User: The target is a thioesterase domain-containing protein from Marispirochaeta: MEHRCTLSVRSYELDNYGHVNNAVYLNYLEYARHQFLNDTGFPYENLRREGFGLYVARVDIRYIKPAFLEDQLVIVSELTGMGRVKGSVRQMILRGDELIAEARVDFATVNGSGRPASMPEEARKAWTAAEALKSSER

The starting binder is an 80-residue minibinder: MVEREESATLRNEDGEKVSARIRKFRDEDGDPLISASVSTPKQEINYTFPPKDDGEDHVESLAGKFNAEPLLPFFLAFLQ

Predicted complex (target, then binder):
Amino acid sequence: MEHRCTLSVRSYELDNYGHVNNAVYLNYLEYARHQFLNDTGFPYENLRREGFGLYVARVDIRYIKPAFLEDQLVIVSELTGMGRVKGSVRQMILRGDELIAEARVDFATVNGSGRPASMPEEARKAWTAAEALKSSER
Amino acid sequence: MVEREESATLRNEDGEKVSARIRKFRDEDGDPLISASVSTPKQEINYTFPPKDDGEDHVESLAGKFNAEPLLPFFLAFLQ
């Protein structure tokens, strides 16, 4: 089940050639992941309040086409795996029907000392239930 | 179907062991792609992109994220 958020490319995100800086694509993906969690019953802020964080252990991103100033981008995120500690998200950046980039992000929950730890069960249930709720309708 | 692959290991400015790999292959449609990755024991980042001049920006960004600028000549030599 897919989560969608939108943004417009801003001038300070561009390189000297007028293209979105490639590192900024990672920022777009992170923003979209936070928006996905914020739309669940267990937002990232709740996770942080309980003393946990999300550690991105692996990013695999394919750069397909450049993005430009004032492009309207849709970032599609889908939870593809969720265990007690680790999870995976597939993400795509679209401009209209055009695929701009795609990625897989592997993450783990970490405790206050930065060590891997089981996420709160409420978080895991909320994040996986959000996919089920979205599949039931629009 | 990896057509070419190179790897390197070095220590970055922070003294961490950094492993790098760069390879050329074709996707399911037969289109050529470059994949460059850098990893430490804690994190791995992989960029995949078509073989074009834009690849220099990708590999520079990747080396910078790991404080491993000596990887840049290694990547650039492959991209030629």

Where do they meet?

Reply: The binder's fourth strand pairs, backbone to backbone, with target A57, V59, I61 and Y63. Its first helix lies against target N22 and L26. All structures and binding outcomes here are computed, not measured.

User: Binder K42 makes a backbone hydrogen bond to target Y55, and Y47 rests on target I61 and Y63. If we make K42D+Y47Q, do we lose affinity?

Reply: No, predicted affinity is kept, and the start remains the incumbent, our running best. D42 only grazes Y55, while Q47 retains both partners, suggesting the ring is dispensable.

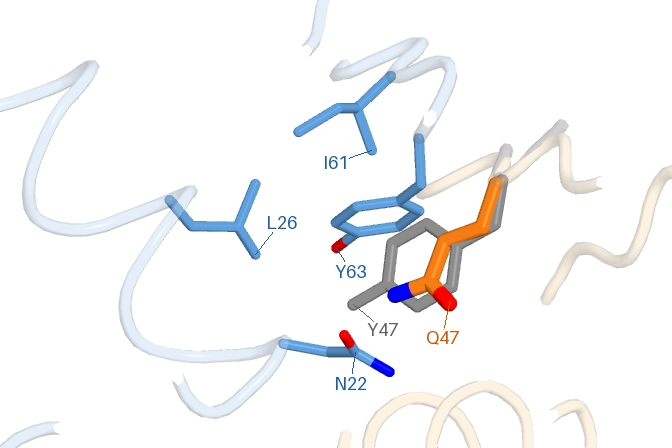
Y47Q near target I61 and Y63, with the old side chain gray, the new orange and target residues blue. Throughout, dashed lines are the polar contacts of just the one model drawn; the description keeps to bonds found in a majority of the models.

User: Binder H58 hydrogen-bonds to target N22 and touches Y63. What's the binding outcome of Y47L+H58F?

Reply: No meaningful shift is predicted, so the incumbent stays. L47 reaches target Y63 but not I61, F58 keeps the packing without the hydrogen bond, and binder K65 leaves target L26.

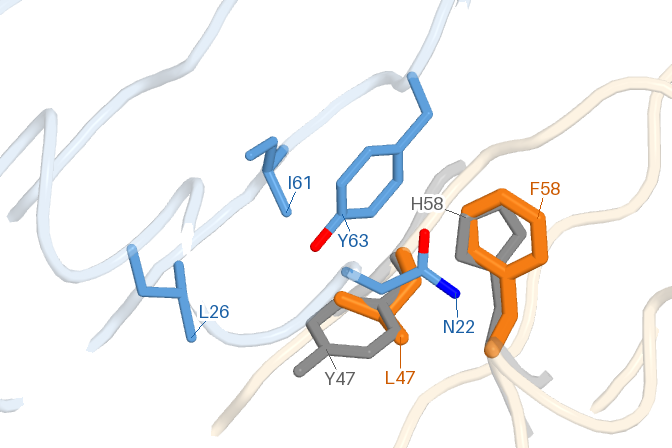
Y47L+H58F beside target N22, I61 and Y63.

User: Binder R11 has no stable target contact, while K65 leans on target L26. Up, down or flat: how does R11K+Y47Q+K65R affect binding?

Reply: Flat, as modelled, so nothing carries forward. K11 has no steady partner either, and Q47 and R65 keep their predecessors' contacts.

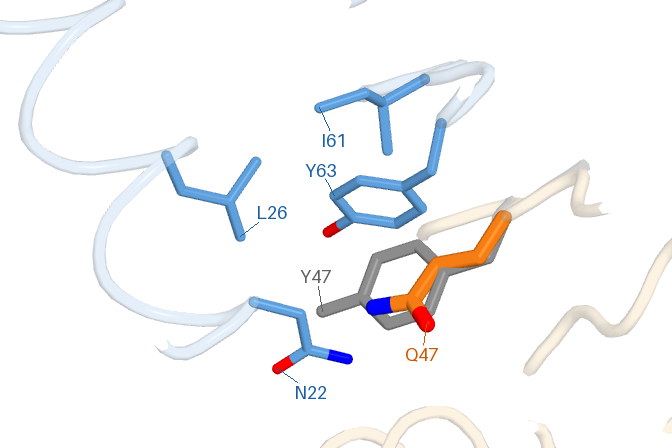
Y47Q with target N22, L26, I61 and Y63.

User: Back to the two binder rings touching target Y63. Is it true that Y47M+H58F would leave binding unaffected?

Reply: No, predicted binding rises, and this variant becomes the incumbent. M47 contacts target I61 and Y63, F58 contacts target N22 and Y63, and binder I45 settles against target V59. Only position 47 differs from Y47L+H58F, so flexible methionine probably fits this hydrophobic patch better than branched leucine.

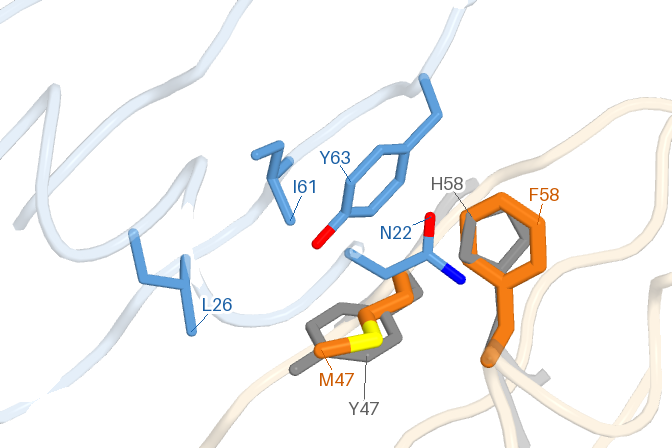
Y47M+H58F beside target N22, I61 and Y63.

User: Binder L33 grazes target R62, and Q43 hydrogen-bonds to target V56's backbone. Does L33E+Q43E raise, lower or preserve binding?

Reply: It is predicted to preserve it, and the incumbent stands. E33 forms a salt bridge with R62, but E43 loses the hydrogen bond. The two may cancel.

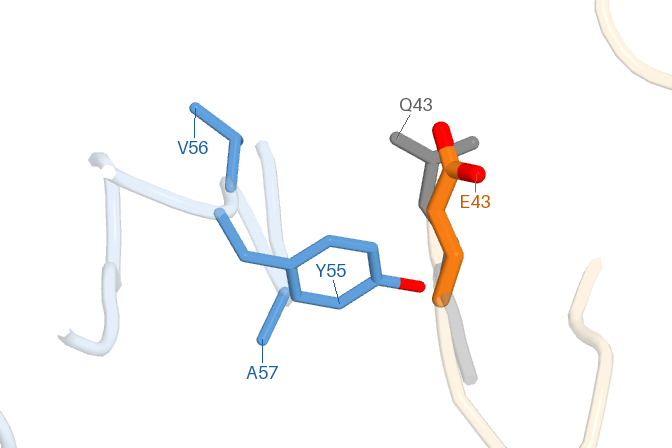
Q43E beside target Y55, V56 and A57.

User: Binder D57 sits near target D15, also negative, while binder E13 and V59 lack steady target contacts. Does E13D+D57S+V59A cost affinity?

Reply: No, we gain predicted affinity, and all three mutations carry forward. S57 hydrogen-bonds to target N22, while D13 and A59 stay out of the interface. Trading repulsion for a hydrogen bond is a plausible cause, though no variant isolates it.

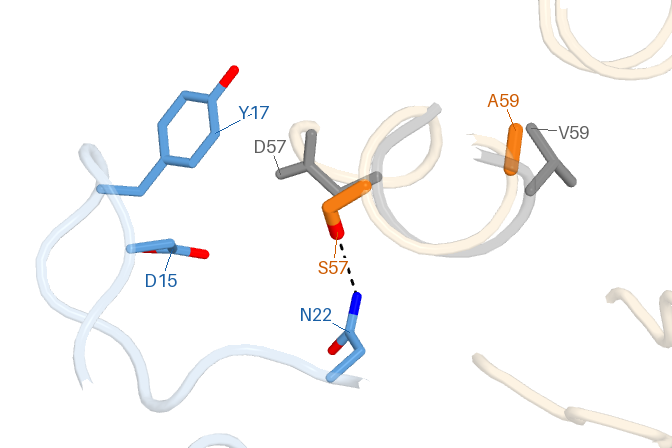
D57S+V59A with target D15, Y17 and N22.

User: Binder E56 brushes target Y17, F58 meets target N22 and Y63, and K65 meets target L26. What comes of E56Y+F58E+K65H?

Reply: A reduction in predicted binding. Y56 and H65 have no lasting target contact, while E58 keeps the packing and hydrogen-bonds to N22. Losing L26 or partly burying a charge may be responsible.

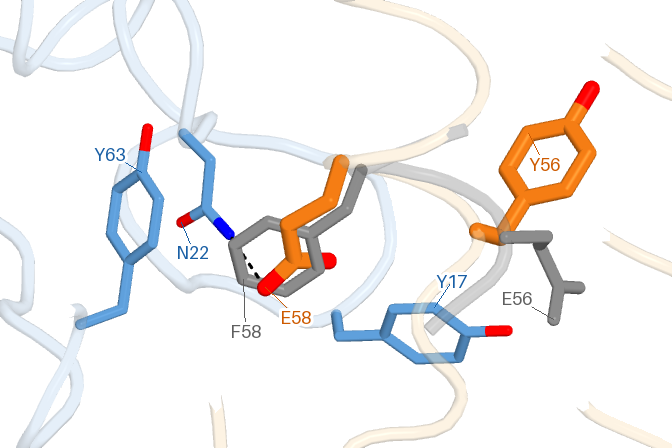
E56Y+F58E near target Y17, N22 and Y63.

User: Binder E44 forms a salt bridge with target R58, and I45 now only grazes target V59. Is E44Q+I45F+F58Y up, down or flat?

Reply: Down, by prediction. Y58 keeps F58's partners and F45 reaches target L26, V59 and I61, but Q44 loses the salt bridge and binder M47 loses target I61. The missing charge, or crowding by F45, may outweigh the added packing.

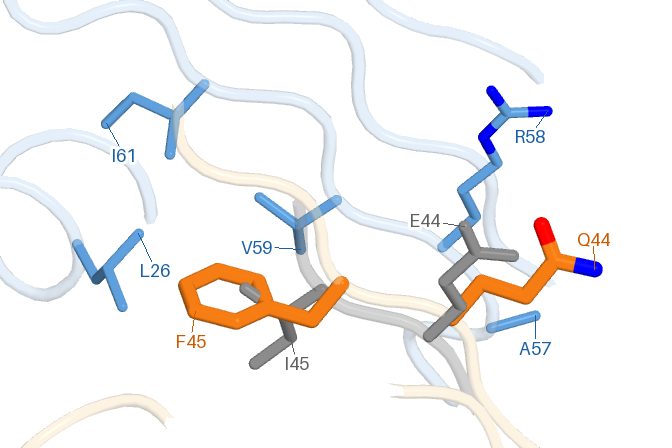
E44Q+I45F with target L26, R58, V59 and I61.

User: Binder P50 skims target Y63, and S61 skims target N21, N22 and A23. Would P50L+S61Q leave binding unaffected?

Reply: No, it is expected to drop. L50 brushes target I64, and Q61 presses on A23 and hydrogen-bonds to its backbone. These contacts don't explain the loss, though proline may have helped shape the binder's loop.

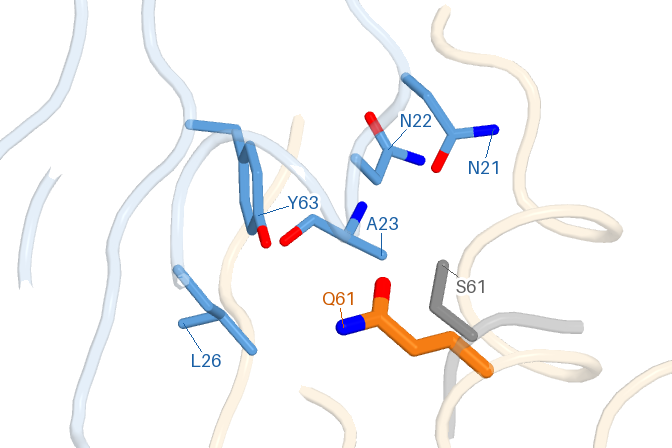
S61Q beside target N21, N22 and A23.

User: Along the strand from E44, binder N46 hydrogen-bonds to target D60, and F49 grazes target Y63. Does E44L+N46S+F49M raise, lower or preserve binding?

Reply: It lowers predicted binding sharply. The backbones still pair and M49 lies against Y63, but the salt bridge to target R58 and the hydrogen bond to D60 vanish. Binder S57 also loses its bond to target N22, and F58 its contact with Y63. Strand pairing alone seems insufficient.

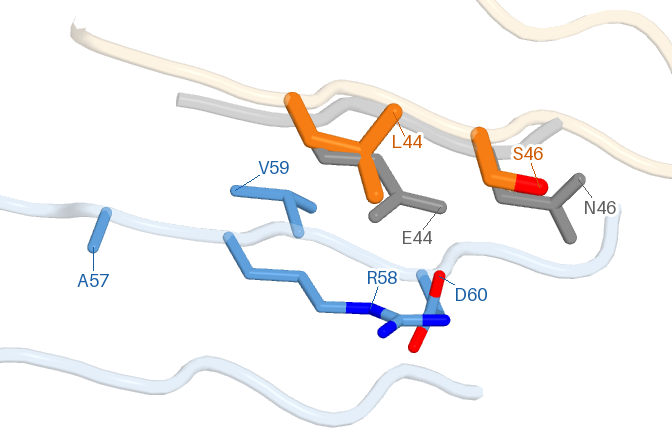
E44L+N46S opposite target A57, R58, V59 and D60.

User: Binder N46 also pairs with the backbone of target V59 and I61, and K42 bonds to target Y55. If we make K42L+N46P, do we lose affinity?

Reply: Yes, predicted affinity falls steeply, and the binder cannot be placed reliably. Proline lacks a backbone amide hydrogen, so it probably disrupts the pairing.

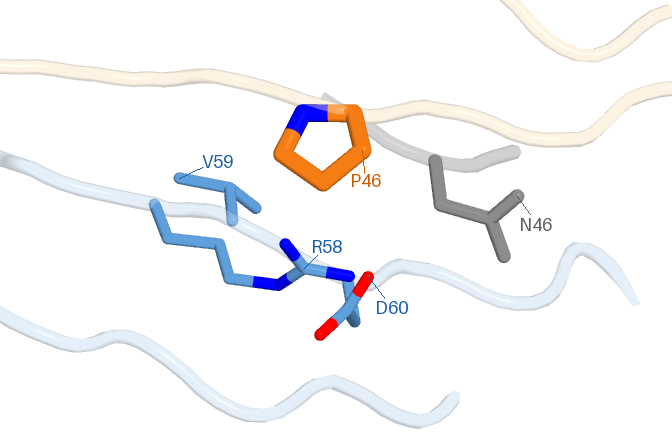
N46P with target R58, V59 and D60.

User: Binder M47 covers target I61 and Y63, and S57 bonds to target N22. What's the outcome of M47D+S57H?

Reply: A large predicted reduction, with no dependable pose to inspect. Aspartate would put charge on a hydrophobic patch, and histidine might crowd N22.

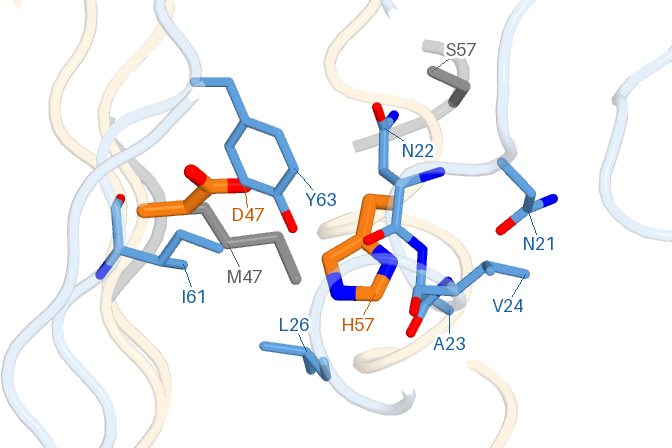
M47D+S57H laid onto the earlier design's pose, near target N22, I61 and Y63.

User: With binder E44 bridging to target R58 and F49 skimming target Y63, is E44D+F49L up, down or flat?

Reply: Far down, as computed. Yet D44 keeps the pairing and salt bridge, and L49 still skims Y63, so the contacts offer no explanation.

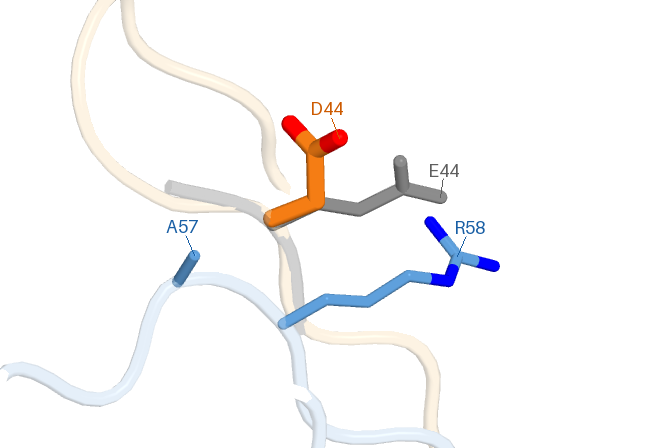
E44D beside target A57 and R58.

User: Binder F58 rests on target N22 and Y63, and K65 on target L26. Would F58A+K65M leave binding unaffected?

Reply: Yes, essentially unaffected in the prediction, so the incumbent stays. A58 only brushes N22, M65 holds L26, and binder S57 and S61 gain hydrogen bonds to the backbone of target N22 and A23. Those may offset the missing ring.

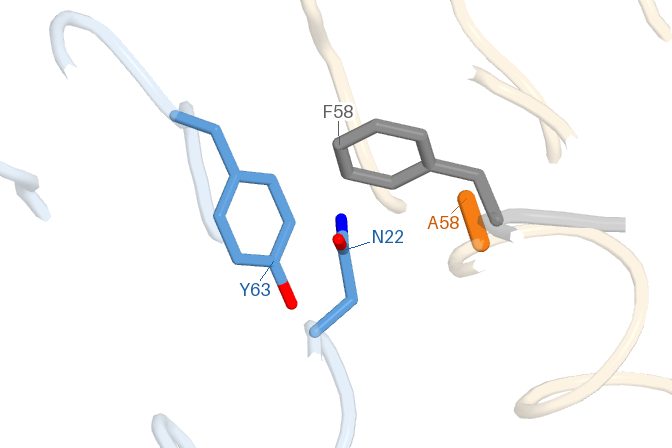
F58A beside target N22 and Y63.

User: Binder E44 and N46 engage target R58 and D60. Does E44N+N46D raise, lower or preserve binding?

Reply: It greatly lowers modelled binding, leaving the pose uncertain. N44 cannot form a salt bridge, and D46 would probably repel D60.

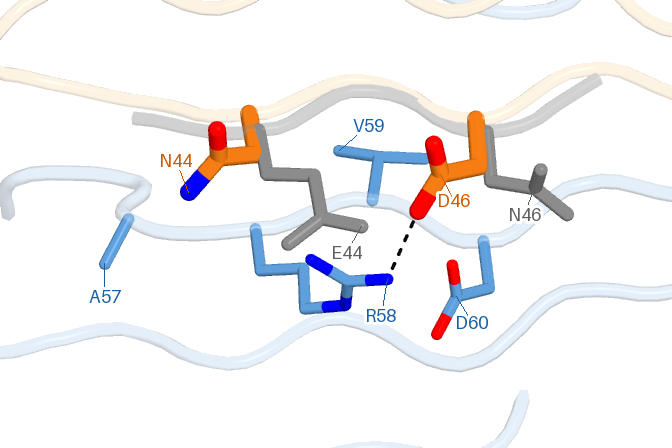
E44N+N46D with target A57, R58, V59 and D60.

User: Binder A36 has no steady target contact, and K42 has its backbone bond to target Y55. Do we lose affinity with A36M+K42E?

Reply: No, predicted affinity rises, making this the incumbent. E42 keeps that bond and M36 finds no steady target partner, so the contacts leave the gain unexplained, and neither mutation can take sole credit.

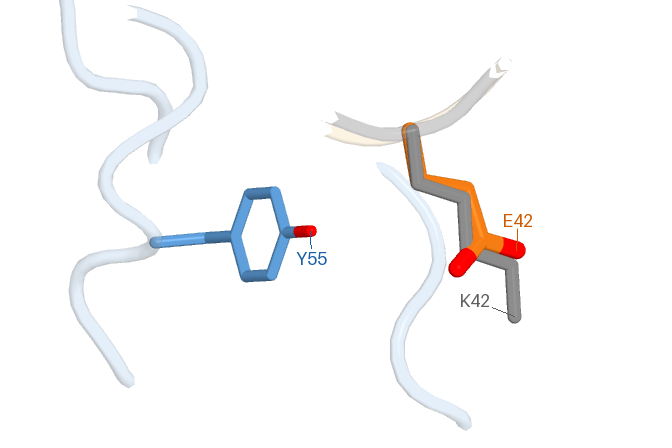
K42E beside target Y55.

User: Which design is best overall?

Reply: The one carrying E13D+A36M+K42E+Y47M+D57S+H58F+V59A, with a confidently modelled interface and far better predicted binding than the start: MVEREESATLRNDDGEKVSARIRKFRDEDGDPLISMSVSTPEQEINMTFPPKDDGESFAESLAGKFNAEPLLPFFLAFLQ

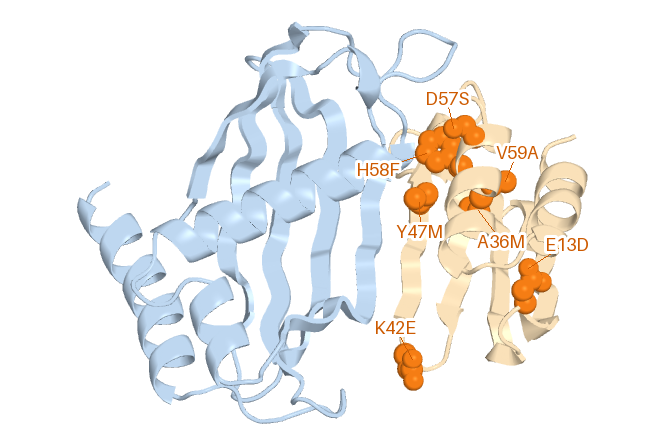
The final complex, with the target pale blue, the binder pale orange and side chains that differ from the start as orange spheres.

User: What does this target want from a binder?

Reply: The predictions favor a strand paired through binder positions 44, 46 and 48, with glutamate at 44 facing target R58, asparagine at 46 facing target D60, and methionine at 47 over target I61 and Y63. Alongside, binder I45 meets target V59 and D27 bridges to target R62. On the helix, they favor small polar residues at 57 and 61 near target N22, and a long side chain at 65 reaching target L26. Phenylalanine suits binder position 58 but appears replaceable.

They disfavor proline in the paired strand, aspartate at 46, 47 or 57, and shortening or neutralizing E44. Each of these is an inference, since the mutations come in combinations.